User: An arginine on a strand of this target, a CVNH domain-containing protein from Alphaproteobacteria, faces acidic side chains on an 80-residue helical minibinder.

Target: MALNVFEVALYAMILSGGQAPLTCERHEAATPVVKCSNGAVATEDEEGRIRYMDGTTVYKGQNGALSFSNGISSHWGSAGWVQFTNNVSVRRTGNNNFKSNGGLTCRPLSDDRATCDKAG

Starting binder: HHLLILLRIIAAILKPMRNPLKVQVKRVDKRIDEVANSPNKDEKELKRLEKREAKLDNKIDVIMRAEERVRKAIEAAEAQ

Predicted complex (target, then binder):
Amino acid sequence: MALNVFEVALYAMILSGGQAPLTCERHEAATPVVKCSNGAVATEDEEGRIRYMDGTTVYKGQNGALSFSNGISSHWGSAGWVQFTNNVSVRRTGNNNFKSNGGLTCRPLSDDRATCDKAG
Amino acid sequence: HHLLILLRIIAAILKPMRNPLKVQVKRVDKRIDEVANSPNKDEKELKRLEKREAKLDNKIDVIMRAEERVRKAIEAAEAQ
């Protein structure tokens, strides 16, 4: 339901600067948790938002614009790219994956695993 | 035991299938960047390239999701 591993992976890639590959896996413990290969760990807060262990919370605006409680925000760029204030840019592909300006593609692998990794 | 051998063979077949697709995606992405940054941006060509990128990326998705199913099957077999 709320703690979507694909979304966690995408936001972790953005928060980490968009250059290094990562893989995230959902674990079913007393509360669900998503753990990523770069050390990011996410849970769902009481409002249903993704919250990382460092305290960063992901906010979604009405138009789908993303911002993060650590001060990173976004705006629409050209050609379908979303520009983040930490110099990451992301666009959605026609098959609903996301590509970064660092050459990574984020994609779901299963309900409990997602990766952001070099397309080739 | 025989199941594990079969599953590992399937994984070994799937992984290299991605290699030619990754090369093609890199070429298409490079062309997308060149067209998008050109002073006389050809919007028809850009759209065509983006469709081609999506088709290649979908083929990679199919392969990688199959690899994930095999990985989970190996884990289940090893737990027994």

How are mutations in the binder judged?

Reply: Every structure and effect here is computed, not measured, and rests on a model's assessment of the predicted interface. Each mutant is made from and compared with the reference, the best design so far.

User: What does V62I do in helix 2?

Reply: Predicted affinity is essentially unchanged, so the reference stays. Neither valine nor the larger isoleucine keeps contact with the target.

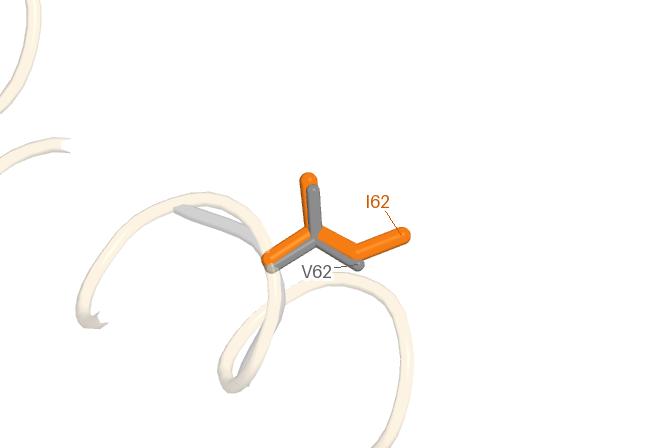
V62I, with the old side chain gray and the new one orange; target residues, otherwise blue, are too distant to appear. Here and below, any dashes link polar atoms that lie close in one sampled model; the description keeps to bonds found in a majority of the models.

User: And M17I with D61N?

Reply: Predicted affinity increases, and this becomes the reference. Binder position 17, in helix 1, makes no lasting contact either way. Asp61 formed a salt bridge with target Arg107 and hydrogen bonds with target Asn95 and Asn97; neutral Asn61 hydrogen-bonds to Asn97 and Arg107. Binder Asn58 now reaches target Gly94 and the Asn95 backbone, while binder Lys22 pairs with target Asp117. Location makes D61N the likelier cause, though this mutant cannot separate the two.

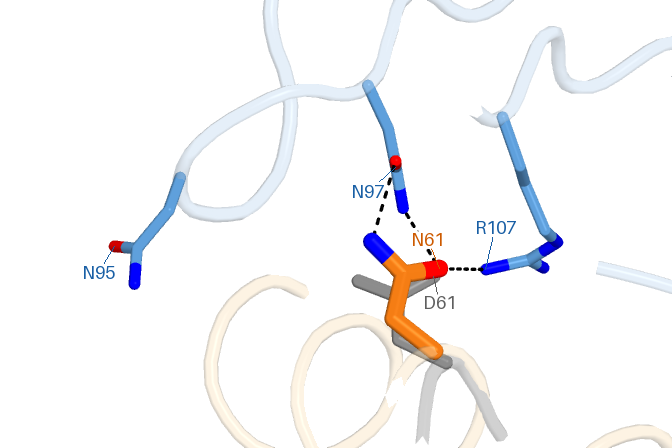
D61N beside target Asn95, Asn97 and Arg107.

User: What about E53R with R71K?

Reply: This mutant is predicted to bind far more weakly, with no reliable placement on the target. In the reference, binder Glu53 pairs with target Arg91, and binder Arg71 with target Glu25. Reversing the charge at 53 plausibly repels Arg91, but the shorter lysine at 71 may contribute.

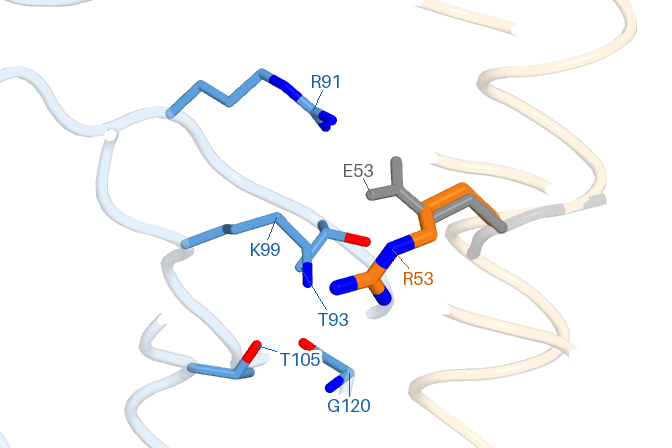
E53R laid onto the reference pose, near target Arg91, Thr93 and Lys99.

User: And E53A alone?

Reply: Predicted affinity decreases sharply. Alanine has neither the reach nor the charge for the salt bridge to target Arg91, which suggests that this pairing is an anchor.

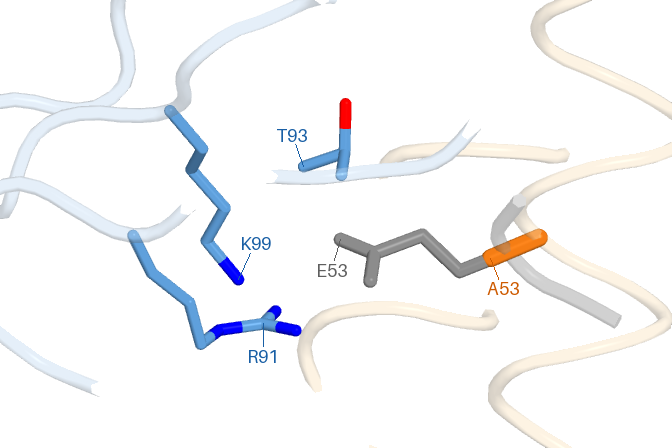
E53A with target Arg91, Thr93 and Lys99.

User: What happens with K26S in helix 1?

Reply: The mutant is predicted to bind more tightly and becomes the reference. Lys26 had no stable contact, and Ser26 only grazes target Gly120, while binder Asn61 now rests against target Arg107. These small shifts do not clearly explain the gain.

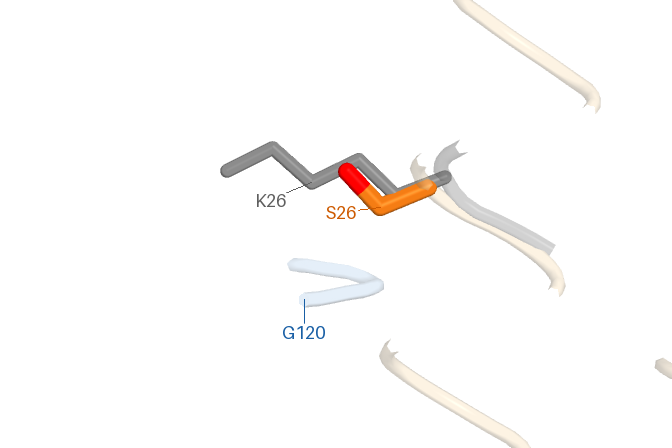
K26S near target Gly120.

User: How about K22Q with V25F?

Reply: A large decrease in predicted affinity follows. Binder Lys22 paired with target Asp117 and hydrogen-bonded to the target's Lys118 backbone; uncharged glutamine does neither. Binder Phe25 lies against target Thr93, whereas valine hardly reached the surface. Lost charge, added bulk or both could be responsible.

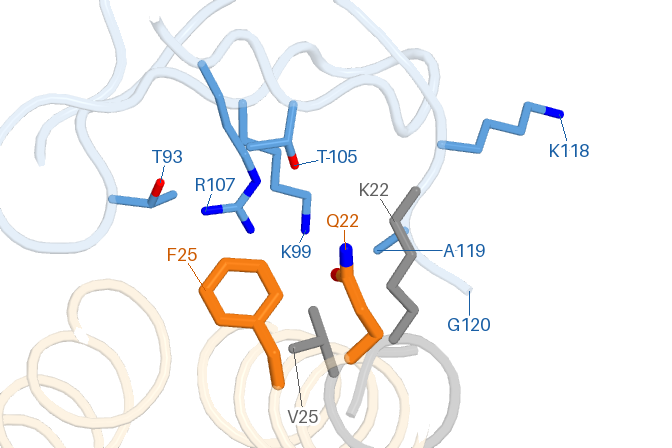
K22Q and V25F among target Thr93, Lys99, Lys118 and Ala119.

User: What does E68Y do in helix 2?

Reply: Predicted affinity decreases. Tyrosine still lies against target Leu109 and Arg113 but gives up glutamate's salt bridge to Arg113. Binder Lys72 also loses target Ser110 and Asp112. An aromatic ring seems a poor substitute for these polar links.

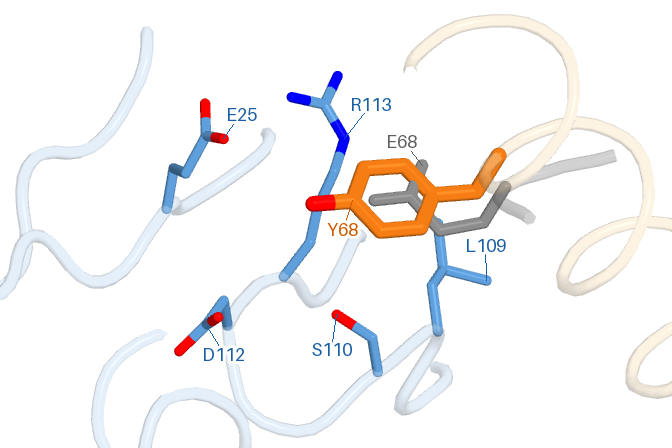
E68Y with target Leu109, Ser110, Asp112 and Arg113.

User: And K22R with N61D?

Reply: The pair is predicted to bind more weakly. Binder Arg22 stays positive yet loses target Asp117 and the Lys118 backbone. Asp61 recovers its original contacts, while binder Asn58 lets go of target Gly94 and Asn95. Either mutation could account for the drop.

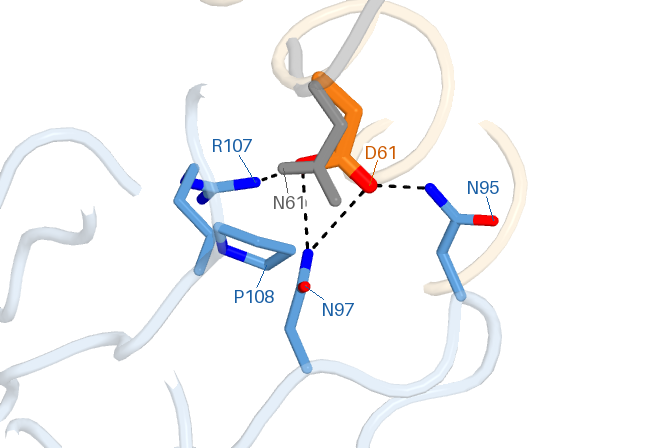
N61D beside target Asn95, Asn97 and Arg107.

User: What about K22L with N61H?

Reply: Predicted affinity decreases steeply, and the model finds no convincing bound arrangement. Leucine cannot form a salt bridge with target Asp117, and histidine may not fit where asparagine bonded to target Asn97 and Arg107. Their separate effects are unresolved here.

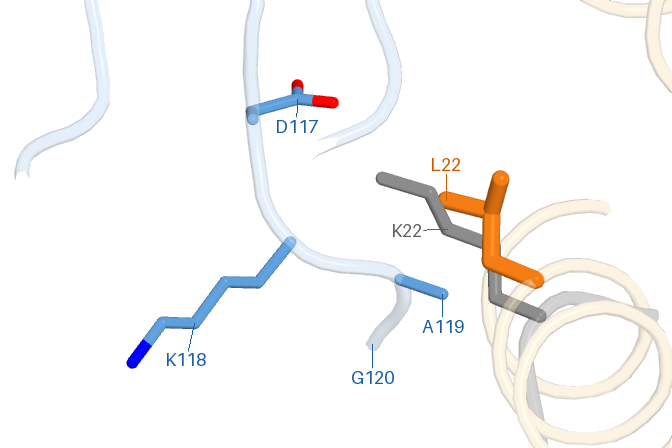
K22L near target Asp117, Lys118 and Ala119.

User: How does R65V fare?

Reply: Predicted affinity holds about level, and the reference keeps Arg65. Valine loses the hydrogen bond to the backbone of target Pro108 but still touches target Leu109, so that bond appears dispensable.

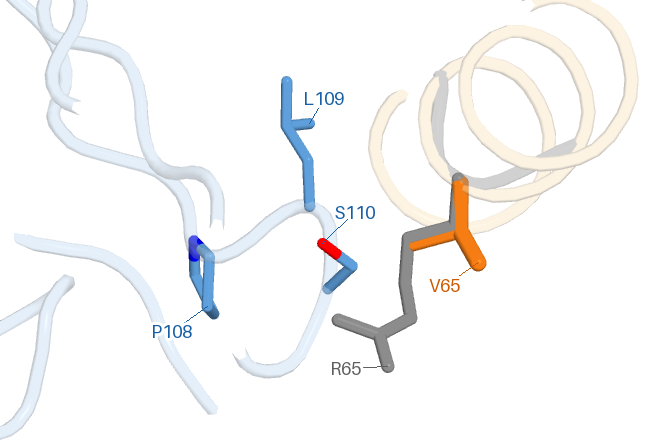
R65V with target Pro108, Leu109 and Ser110.

User: And R71E with K72S?

Reply: Much weaker binding is predicted, without a trustworthy pose. Binder Arg71 lay against target Arg113 despite their like charges, and binder Lys72 engaged target Ser110 and Asp112. Glutamate might suit Arg113, but together the mutations make this stretch more negative near target Glu25 and Asp112, a possible source of repulsion.

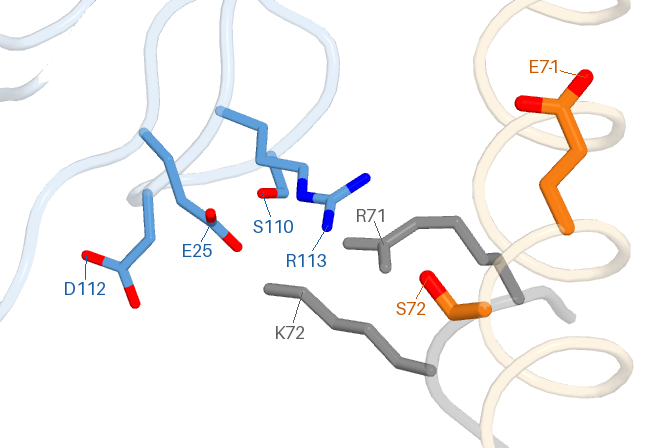
R71E and K72S near target Glu25, Ser110, Asp112 and Arg113.

User: What does D57I do?

Reply: It greatly decreases predicted affinity, leaving the binder's placement uncertain. Asp57, in helix 2, formed a salt bridge with target Arg107 and a hydrogen bond with target Thr93. Isoleucine's hydrocarbon side chain offers neither, probably leaving this polar patch unsatisfied.

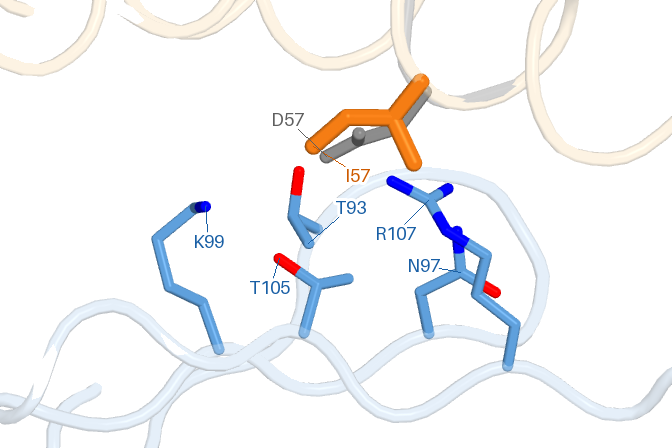
D57I laid onto the reference pose, near target Thr93, Asn97, Lys99 and Arg107.

User: What about K72H?

Reply: This mutant is predicted to bind more weakly. Histidine, shorter and mostly neutral, loses lysine's hydrogen bond to target Ser110 and salt bridge to target Asp112.

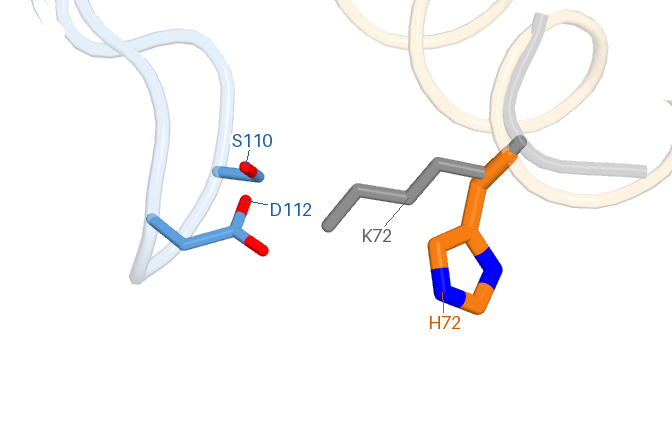
K72H beside target Ser110 and Asp112.

User: And K72Y?

Reply: Predicted affinity decreases here too. Tyrosine finds no lasting partner, and binder Asn61 no longer nestles against target Arg107. Both replacements at 72 suggest that a flexible, positive side chain suits target Asp112.

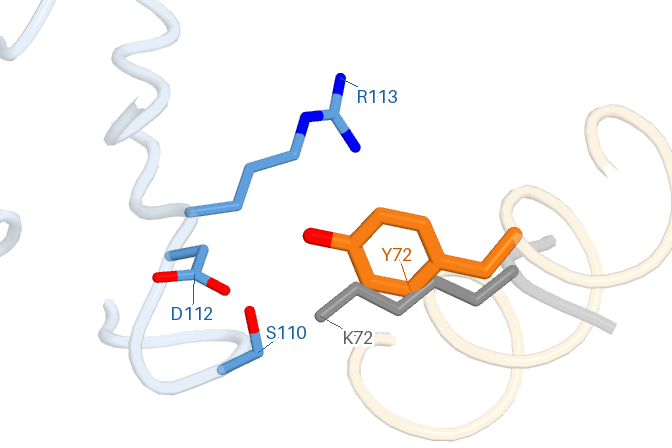
K72Y beside target Ser110, Asp112 and Arg113.

User: What happens with K22Y?

Reply: Binding is predicted to be far weaker, and no dependable pose emerges. This mutant isolates binder position 22, supporting the idea that lysine's hold on target Asp117 and the Lys118 backbone matters. The double mutants carrying glutamine, arginine or leucine there fit that reading.

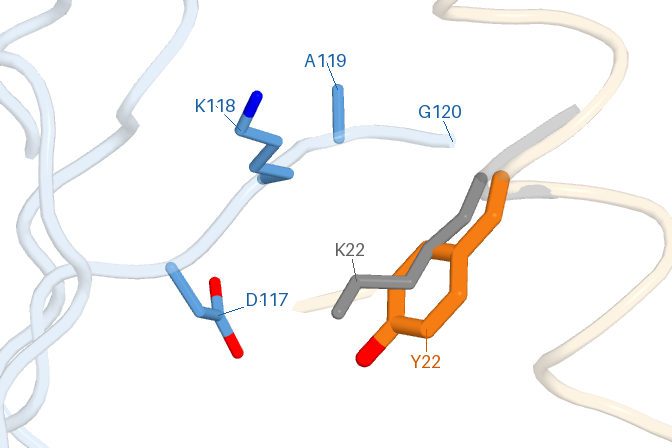
K22Y laid onto the reference pose, near target Asp117, Lys118 and Ala119.

User: And N61H alone?

Reply: Predicted affinity decreases greatly. Histidine leans on target Pro108 instead of hydrogen-bonding to target Asn97 and Arg107, and binder Asn58 loses the target's Gly94 and Asn95 loop. The ring probably cannot reproduce the small amide's bonding geometry.

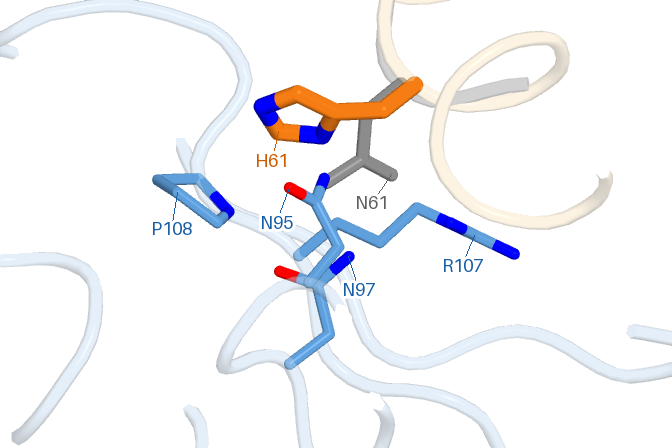
N61H among target Asn95, Asn97, Arg107 and Pro108.

User: How about S26E with A54T?

Reply: Weaker binding is predicted. Both larger side chains make fuller contact, binder Glu26 with target Ala119 and binder Thr54 with target Gly94. However, binder Lys22 loses its salt bridge to target Asp117, which may outweigh the added contact. Neither mutation can be singled out.

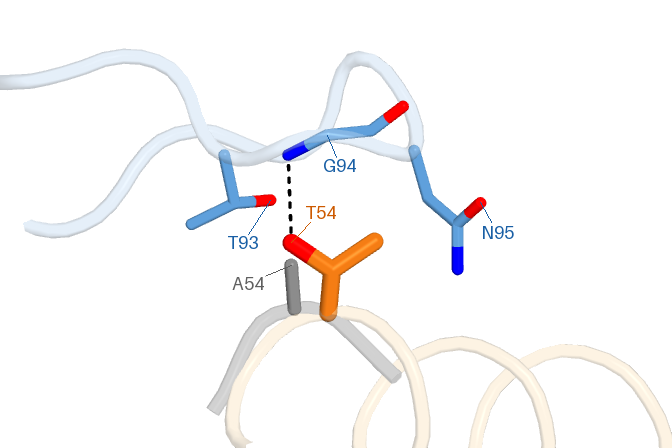
A54T with target Thr93, Gly94 and Asn95.

User: What does D33M do in helix 1?

Reply: Predicted affinity increases, making this the reference. Asp33 had no steady partner, whereas methionine settles against target Trp81, on a strand. A flexible, nonpolar side chain suits an aromatic surface, which plausibly explains the gain. Binder Asp57 also gains a salt bridge with target Lys99 while losing its hydrogen bond to target Thr93, and binder Asn58 leaves target Gly94, so those lost contacts seem nonessential.

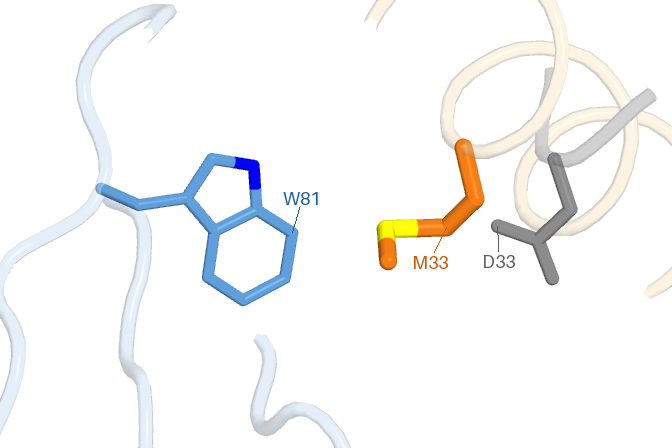
D33M beside target Trp81.

User: Which design is best overall?

Reply: The one carrying M17I, K26S, D33M and D61N. It is predicted to bind far more tightly than the start, with a confidently modelled interface.

Final binder: HHLLILLRIIAAILKPIRNPLKVQVSRVDKRIMEVANSPNKDEKELKRLEKREAKLDNKINVIMRAEERVRKAIEAAEAQ

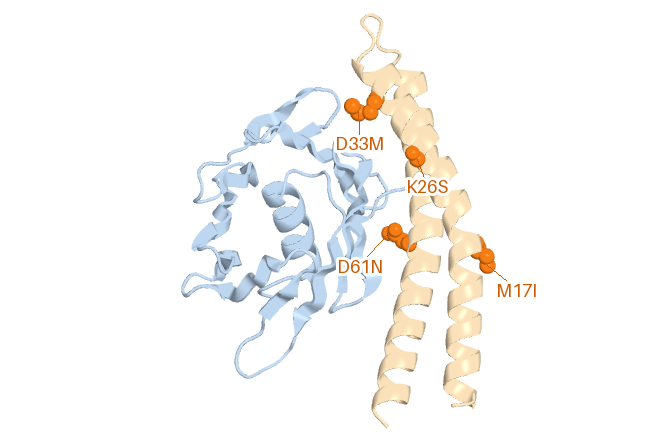
The whole final complex, with the target pale blue, the binder pale orange and side chains that differ from the start as orange spheres.

User: What does this target want from a binder?

Reply: The predictions favor acidic side chains along helix 2, facing the target's basic strands: binder Glu53 for target Arg91 and Lys99, binder Asp57 for target Lys99 and Arg107, and binder Glu68 for target Arg113. Lysines at binder positions 22 and 72 complement the target's loop residue Asp112, in the case of Lys72, and its Asp117, in the case of Lys22.

They also favor a small amide at binder position 61 for target Asn97 and Arg107, methionine at 33 against target Trp81, and serine over lysine at 26. Binder positions 62 and 65 tolerate the replacements tried.

The changes to avoid are those that remove the anchoring charges or put rings at binder positions 22, 61, 68 or 72. Nonpolar bulk improves predicted affinity where it meets the target's tryptophan, but lowers it where it replaces those polar anchors.